# Fitting a nanobody to a mixed nonpolar and acidic surface

A surface that mixes nonpolar side chains, exposed backbone and carboxylates poses a chemical problem: a binder must cover the greasy parts while compensating the polar groups for the water they lose. The site considered here, on a DUF3887 domain-containing protein from Mycobacteriaceae, was such a surface.

Target sequence: MNTNPLPGAGELAGTVIADLAHGRWAEVSARFDDTMRDRLTDEGLAQAWAHIVGLAGAYESHGDTEAVRAGDFTTTNTPLSFEAGDFVARITFRDDRTVAGLYILDPLVAGSSSTSTTL

Starting nanobody: EVQLVESGGGVVQPGGSLRLSCAASGFTISKYFMYWYRQAAGIERELIASIYRYDYTLYVKSVKGRFTISRDNSENTMYLQMNSLRAEDTGLYYCAKRERRKKKKLKKPGKVKLYWGQGTLVTVSS

Structure prediction before any mutation:
Amino acid sequence: MNTNPLPGAGELAGTVIADLAHGRWAEVSARFDDTMRDRLTDEGLAQAWAHIVGLAGAYESHGDTEAVRAGDFTTTNTPLSFEAGDFVARITFRDDRTVAGLYILDPLVAGSSSTSTTL
Amino acid sequence: EVQLVESGGGVVQPGGSLRLSCAASGFTISKYFMYWYRQAAGIERELIASIYRYDYTLYVKSVKGRFTISRDNSENTMYLQMNSLRAEDTGLYYCAKRERRKKKKLKKPGKVKLYWGQGTLVTVSS
């Protein structure tokens, strides 16, 4: 029984974040599982990222990724620095390395059951 | 010098309304993520609402639909309109400003520092 996070999940999350920050929407969506691909187009990714930049200003950098195993999934959380403050990228991977979830959240709100600001 | 001064608290009957103000000085309120928290006796402070650039807002479930966060950039002041107040809304209400990080390394998700006001007391009682 593997109880450890997906090996290399942090590097994988960093790659997804870099692709988002550089507008490489097709590279991001190429990693989606089938459900995510049906729900979120390249155009939708672009619009969602533009919305976050509108809220928080220009993207600056990301910090260290924390990864946690949850059943068949690995959930990563990576702090993102924008001009007006930090958000958290929460990216969930299957063991086959596909993306099963992609969210950009205010860390103060992310610890609450009340809301999420998602892609 | 960053200062946040809350006002507008008081005693109100259940079902009533109050409007809290948070007057900011030392920074331009529209350029920062801003928050309202509350603290009931014996409980840790809890986030209730947030406001971001261009007045995008989020609310916790317990206040959504009853409370409205807003700001007036010309007065450098944030507001919390509280309607349909209930006894469980009783507590000390704080506004908070998120620290804008200097160019230091980010370490962990969720490590965020806040500047706090002194709080204003809201009592919902018959």

All structures were computed, and every statement about binding rests on a prediction of the interface rather than a measurement. Each mutant was made from the best design so far and compared with it. Residues are numbered sequentially along each chain, not by an antibody convention, and belong to the nanobody unless marked as the target's.

## 1. L114D

The L114D mutation in CDR3 gave a large predicted loss. L114 had rested against target L108, and with aspartate the nanobody could not be placed reliably. A carboxylate is costly to strip of water and offers little to a neighboring leucine, which probably explained the result. L114 was kept.

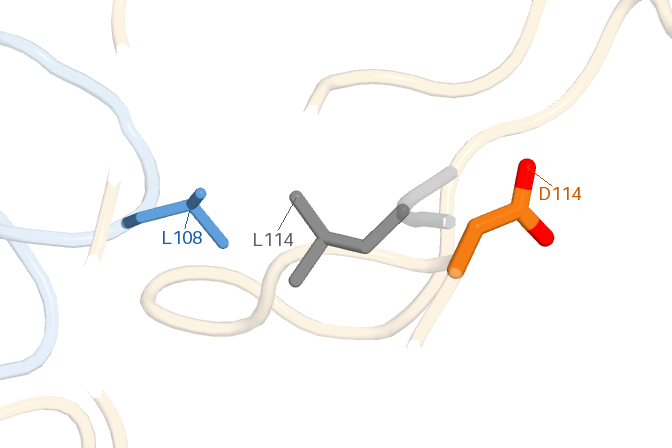
L114D near target L108, with the mutant laid onto the earlier pose, the old side chain gray, the new one orange and the target blue. The close-ups each come from a single predicted structure, whose polar contacts are dashed; the text follows the consensus of the predictions, so the two can differ.

## 2. Y35F

The CDR1 mutant Y35F was predicted to bind more weakly. Y35 had touched target D106 and L108 and formed a hydrogen bond to that aspartate, whereas the mutant's binding geometry was uncertain. Because phenylalanine lacks only the hydroxyl group, the hydrogen bond was the likely reason to prefer tyrosine, which stayed.

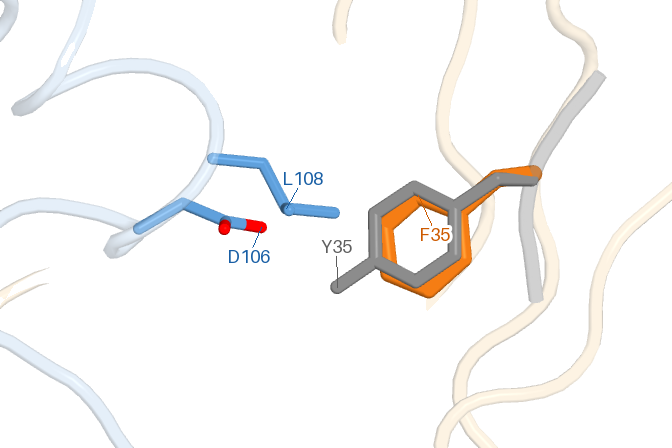
Y35F beside target D106 and L108.

## 3. Y54R

Y54R, in CDR2, scored above the starting design. Both tyrosine and arginine lay against target G54, while neighboring R53 gained a contact with target G57. These small differences did not clearly explain the gain, although a positive charge may have suited the acidic target. Y54R was carried forward.

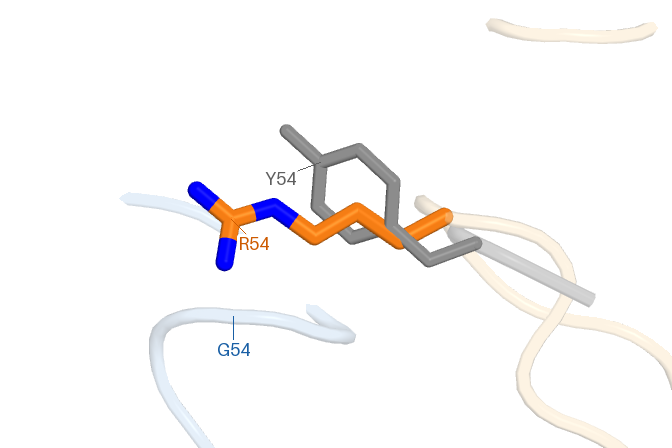
Y54R next to target G54.

## 4. Y52E

Y52E was expected to hurt binding severely. In CDR2, Y52 had fitted against target L55, F87 and D106 and hydrogen-bonded to the aspartate. No dependable complex emerged with glutamate, which presumably removed the aromatic packing and brought a negative charge toward target D106. Y52 was retained.

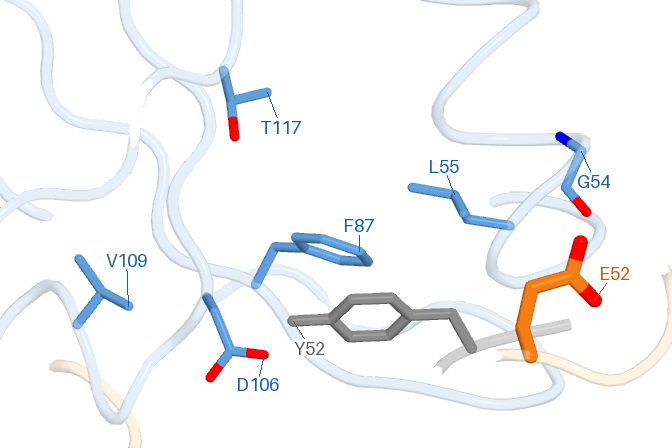
Y52E among target residues including L55, F87 and D106.

## 5. F33V

The F33V mutant scored far below the best design so far. The F33 ring in CDR1 had covered target A56, A84, G85 and F87, a patch whose small residues allow a flat ring to approach closely. Valine, short and branched near the backbone, probably could not span it, and the mutant's placement was unresolved. F33 stayed.

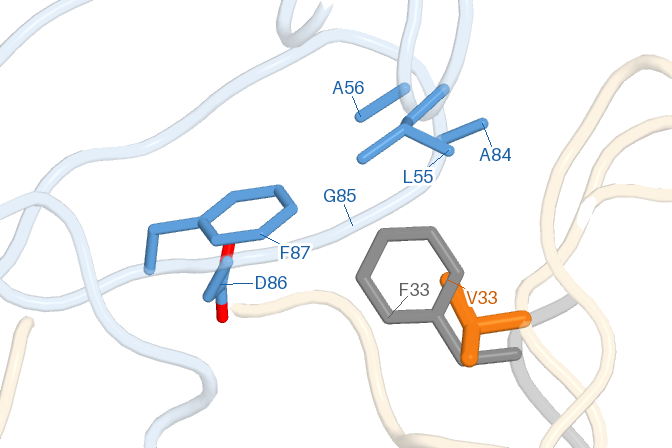
F33V at the patch around target A56, A84, G85 and F87.

## 6. L58F/L106K

Together, L58F/L106K produced a large predicted loss. L58 in CDR2 had contacted target V109 and T117, and L106 in CDR3 had contacted target P79 and S81. The double mutant had no trustworthy docked arrangement. Crowding by phenylalanine and loss of nonpolar packing with lysine were both plausible, but this mutant could not separate them. The pair was dropped.

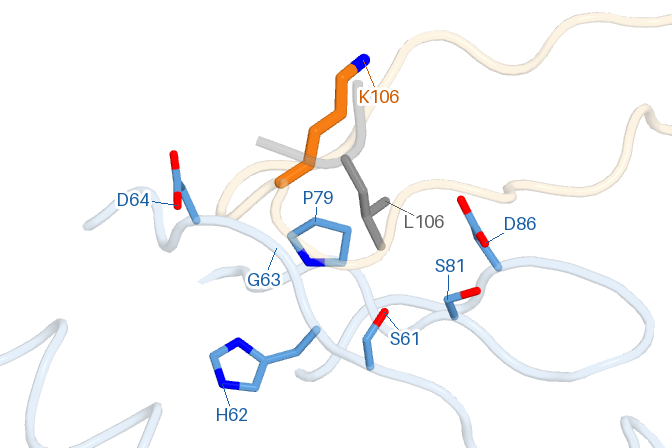
L106K near target H62, D64, P79 and S81, with the mutant laid onto the earlier pose.

## 7. L106K/K107P

L106K/K107P was predicted to bind more tightly. Previously, L106 had lain on target P79 and S81, while K107 made a backbone hydrogen bond with target D64. Now the positions roughly exchanged roles: K106 touched target G63 and formed a salt bridge with target D64, and P107 covered target H62, G63, P79 and S81.

R101 also gained a salt bridge to target E60 and a hydrogen bond to target S81, although R53 left target G57 and P109 left target N77. Proline may have stiffened the loop while replacing the leucine's packing, but the credit belonged to the pair. Both mutations joined Y54R.

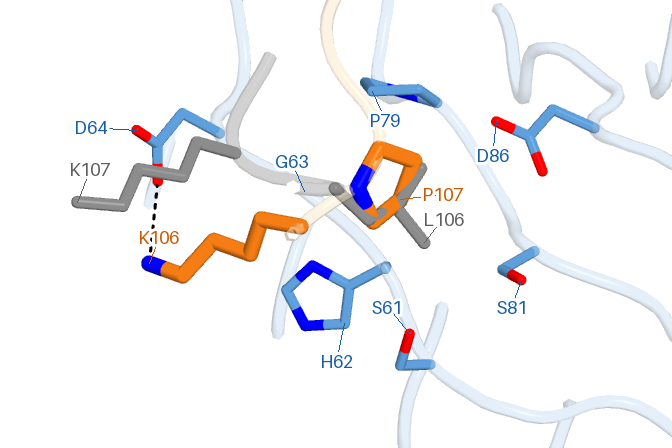
L106K/K107P near target H62, G63, D64, P79 and S81, with the old binder laid onto the new pose.

## 8. F33H

With F33H, the nanobody was predicted to bind much worse. F33 had still covered target A56, A84, G85 and F87, and histidine gave no reliable fit. A flat ring alone was apparently insufficient, perhaps because imidazole is smaller and more polar than a phenyl group. The mutation was discarded.

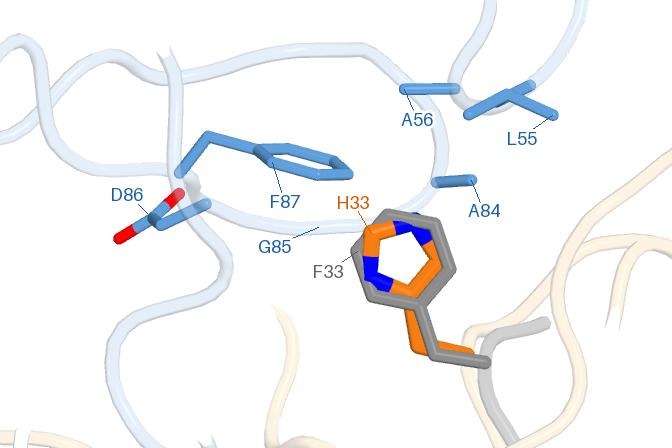
F33H facing target A56, A84, G85 and F87.

## 9. Y52W

Y52W scored far below the best design so far. Tryptophan preserved the contacts with target L55, F87 and D106 but lost the hydrogen bond to the aspartate. Y35 also stopped packing against target D106, and V112 against target P107.

New contacts appeared, including a backbone hydrogen bond from F33 to target A84 and packing of R53 on target G57 and R98 on target G85, but they did not compensate. Taken with Y52E, this suggested that the position needed both a ring and a well-placed hydroxyl. Y52 remained.

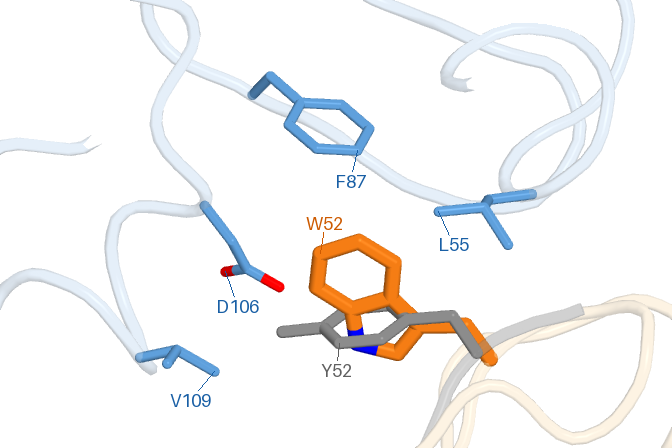
Y52W beside target L55, F87, D106 and V109.

## 10. F33V/L58F

A large predicted loss followed F33V/L58F. F33 had occupied its patch around target A84 and F87, and L58 had touched target V109; the mutant could not be positioned with confidence. Since F33V alone had been very damaging, the result said little about L58F. Neither was adopted.

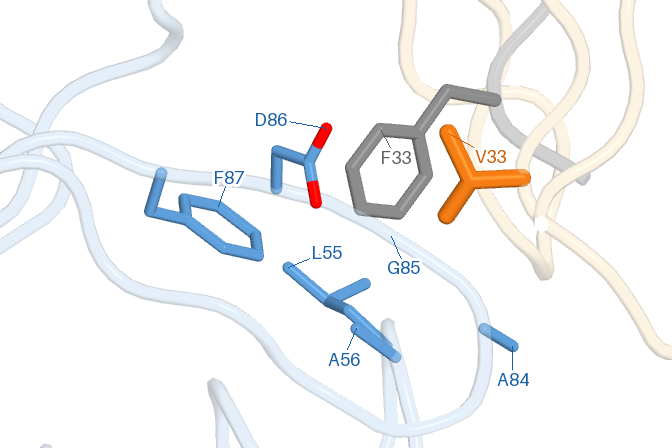
The F33V mutation near target A56, A84, G85 and F87.

## 11. F33D

F33D was predicted to bind far more weakly. It removed the ring from target A56, A84, G85 and F87 and left the complex poorly defined. Burying a carboxylate on this largely nonpolar patch, close to target D86, was probably unfavorable as well. F33 was again kept.

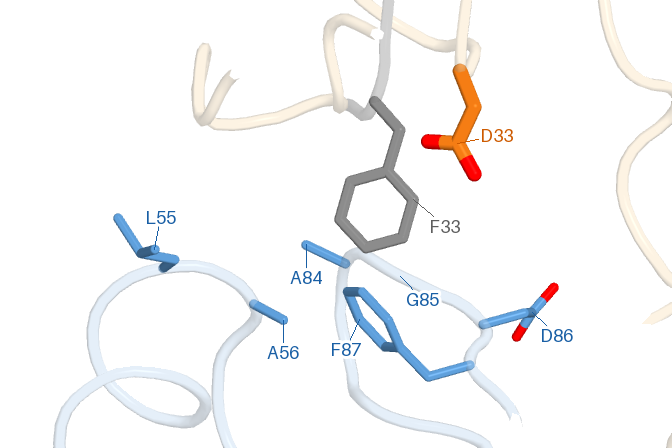
F33D with target residues including A84, D86 and F87.

## 12. R54Y/P107K

The double reversion R54Y/P107K brought a large predicted loss. Position 54 touched target G54 with either side chain. In contrast, the packing of P107 against target H62, G63, P79 and S81 gave way to a glancing contact between K107 and target D64. The salt bridges from R101 to target E60 and from K106 to target D64 also disappeared.

The visible changes centered on CDR3, but tyrosine at 54 had already ranked below arginine, so either reversion could have contributed. R54 and P107 stayed.

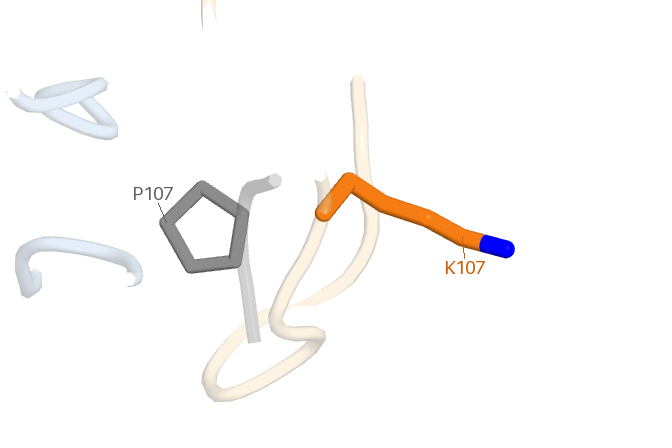
P107K, with the old binder laid onto the new pose and no target residue close enough to draw.

## 13. F33W/Y35F

F33W/Y35F was expected to hurt binding greatly. The original residues had covered the patch around target A84 and F87 and hydrogen-bonded to target D106, respectively. No convincing arrangement was found for the mutant. Tryptophan may have been too bulky, but its effect was not isolated from the already unfavorable Y35F. Both mutations were rejected.

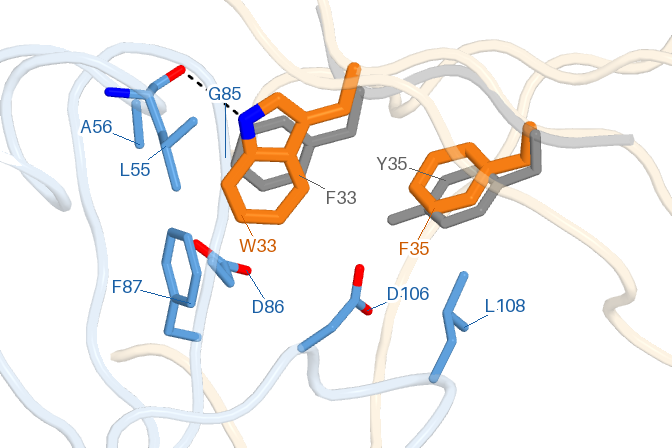
F33W/Y35F near target A56, F87, D106 and L108.

## 14. R98Q

The CDR3 mutation R98Q gave a large predicted gain. R98 had formed a salt bridge with target D106 and a hydrogen bond to the backbone of target D86. Glutamine gave up the salt bridge, kept the hydrogen bond and settled against target G85, D86 and L108. In CDR1, Y32 now touched target A84, while F33 gained a backbone hydrogen bond with that alanine and a contact with target D86.

R100 lost its hydrogen bond to the backbone of target E83, and the salt bridges from R101 to target E60 and from K106 to target D64 were lost too. The shorter, neutral side chain seemed to allow a closer fit that outweighed these losses. R98Q was carried forward.

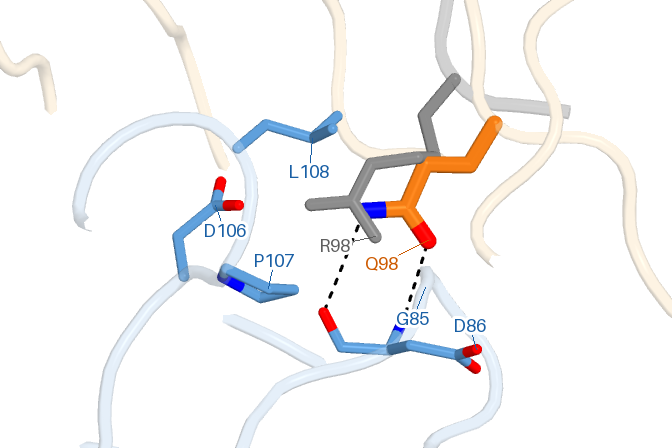
R98Q among target G85, D86, D106, P107 and L108.

## 15. P109Y

P109Y left predicted binding essentially unchanged. Proline had touched target E66 and P79, and tyrosine additionally reached target N77 and V88. The wider contact brought no evident benefit, possibly because it was offset by the loss of proline's rigidity. P109 was retained.

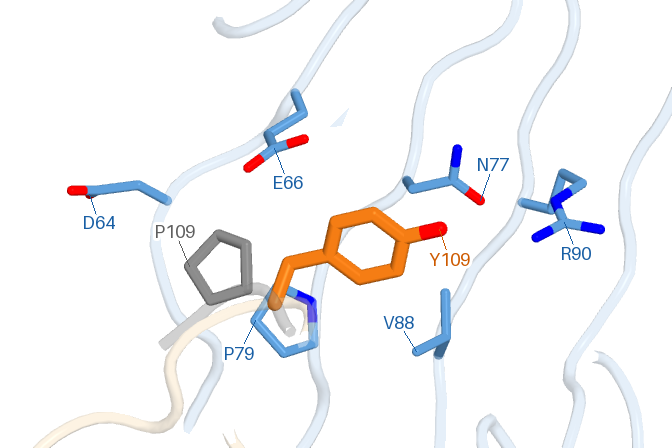
P109Y near target E66, N77, P79 and V88.

## 16. P107K

On its own, P107K scored about level with the best design so far. P107 had lain against target H62, G63, P79, L80 and S81, whereas lysine found no consistent partner. However, K108 now touched target G63 and formed a salt bridge with target D64, and P109 shifted from target E66 to target H62.

The loop apparently compensated through neighboring residues. Proline was thus dispensable with R54 and Q98 present, a caution against blaming P107K alone for mutant 12. With no gain from the change, P107 stayed.

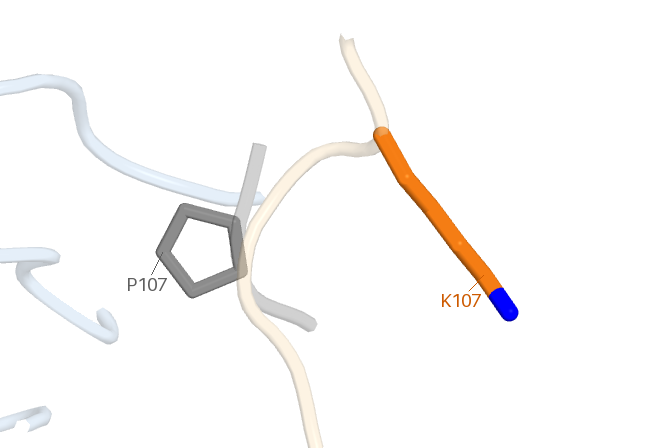
The single mutation P107K, with the old binder laid onto the new pose and no target residue within drawing range.

## The best design

Mutant 14, carrying Y54R/R98Q/L106K/K107P, was the best design overall and was predicted to bind far better than the start, with a confidently modelled interface.

Final sequence: EVQLVESGGGVVQPGGSLRLSCAASGFTISKYFMYWYRQAAGIERELIASIYRRDYTLYVKSVKGRFTISRDNSENTMYLQMNSLRAEDTGLYYCAKQERRKKKKKPKPGKVKLYWGQGTLVTVSS

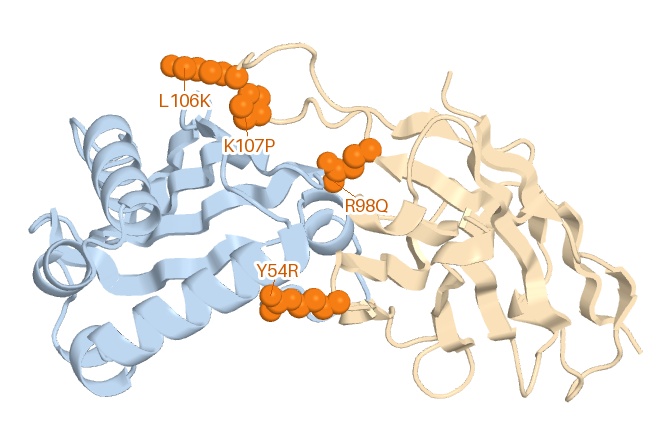
The final complex, with the target pale blue, the nanobody pale orange and the side chains that differ from the start as orange spheres.

## What this target wants from a binder

The predictions favored an aromatic core: F33 over target A56, A84, G85 and F87, with Y35 and Y52 both hydrogen-bonding to target D106. Beside it, they strongly preferred neutral glutamine to arginine at 98, against the backbone of target G85 and D86. Aliphatic residues flanked this core, with V112 and L114 on target L108, and L47 and L58 on target V109, although only L114 was tested alone.

Farther out, the predictions favored arginine over tyrosine at 54, and the K106/P107 pair over the original residues. R100 and R101 paired with target D86 in the final model but were never varied. Positions 107 and 109 each tolerated a substitution in the best design.

The changes to avoid, by these predictions, were acidic residues at 33, 52 or 114, smaller or more polar replacements for F33, and loss of the tyrosine hydroxyl at 35 or 52, even when an aromatic ring remained. Close fit and well-placed hydrogen bonds in the core appeared to matter more than additional salt bridges.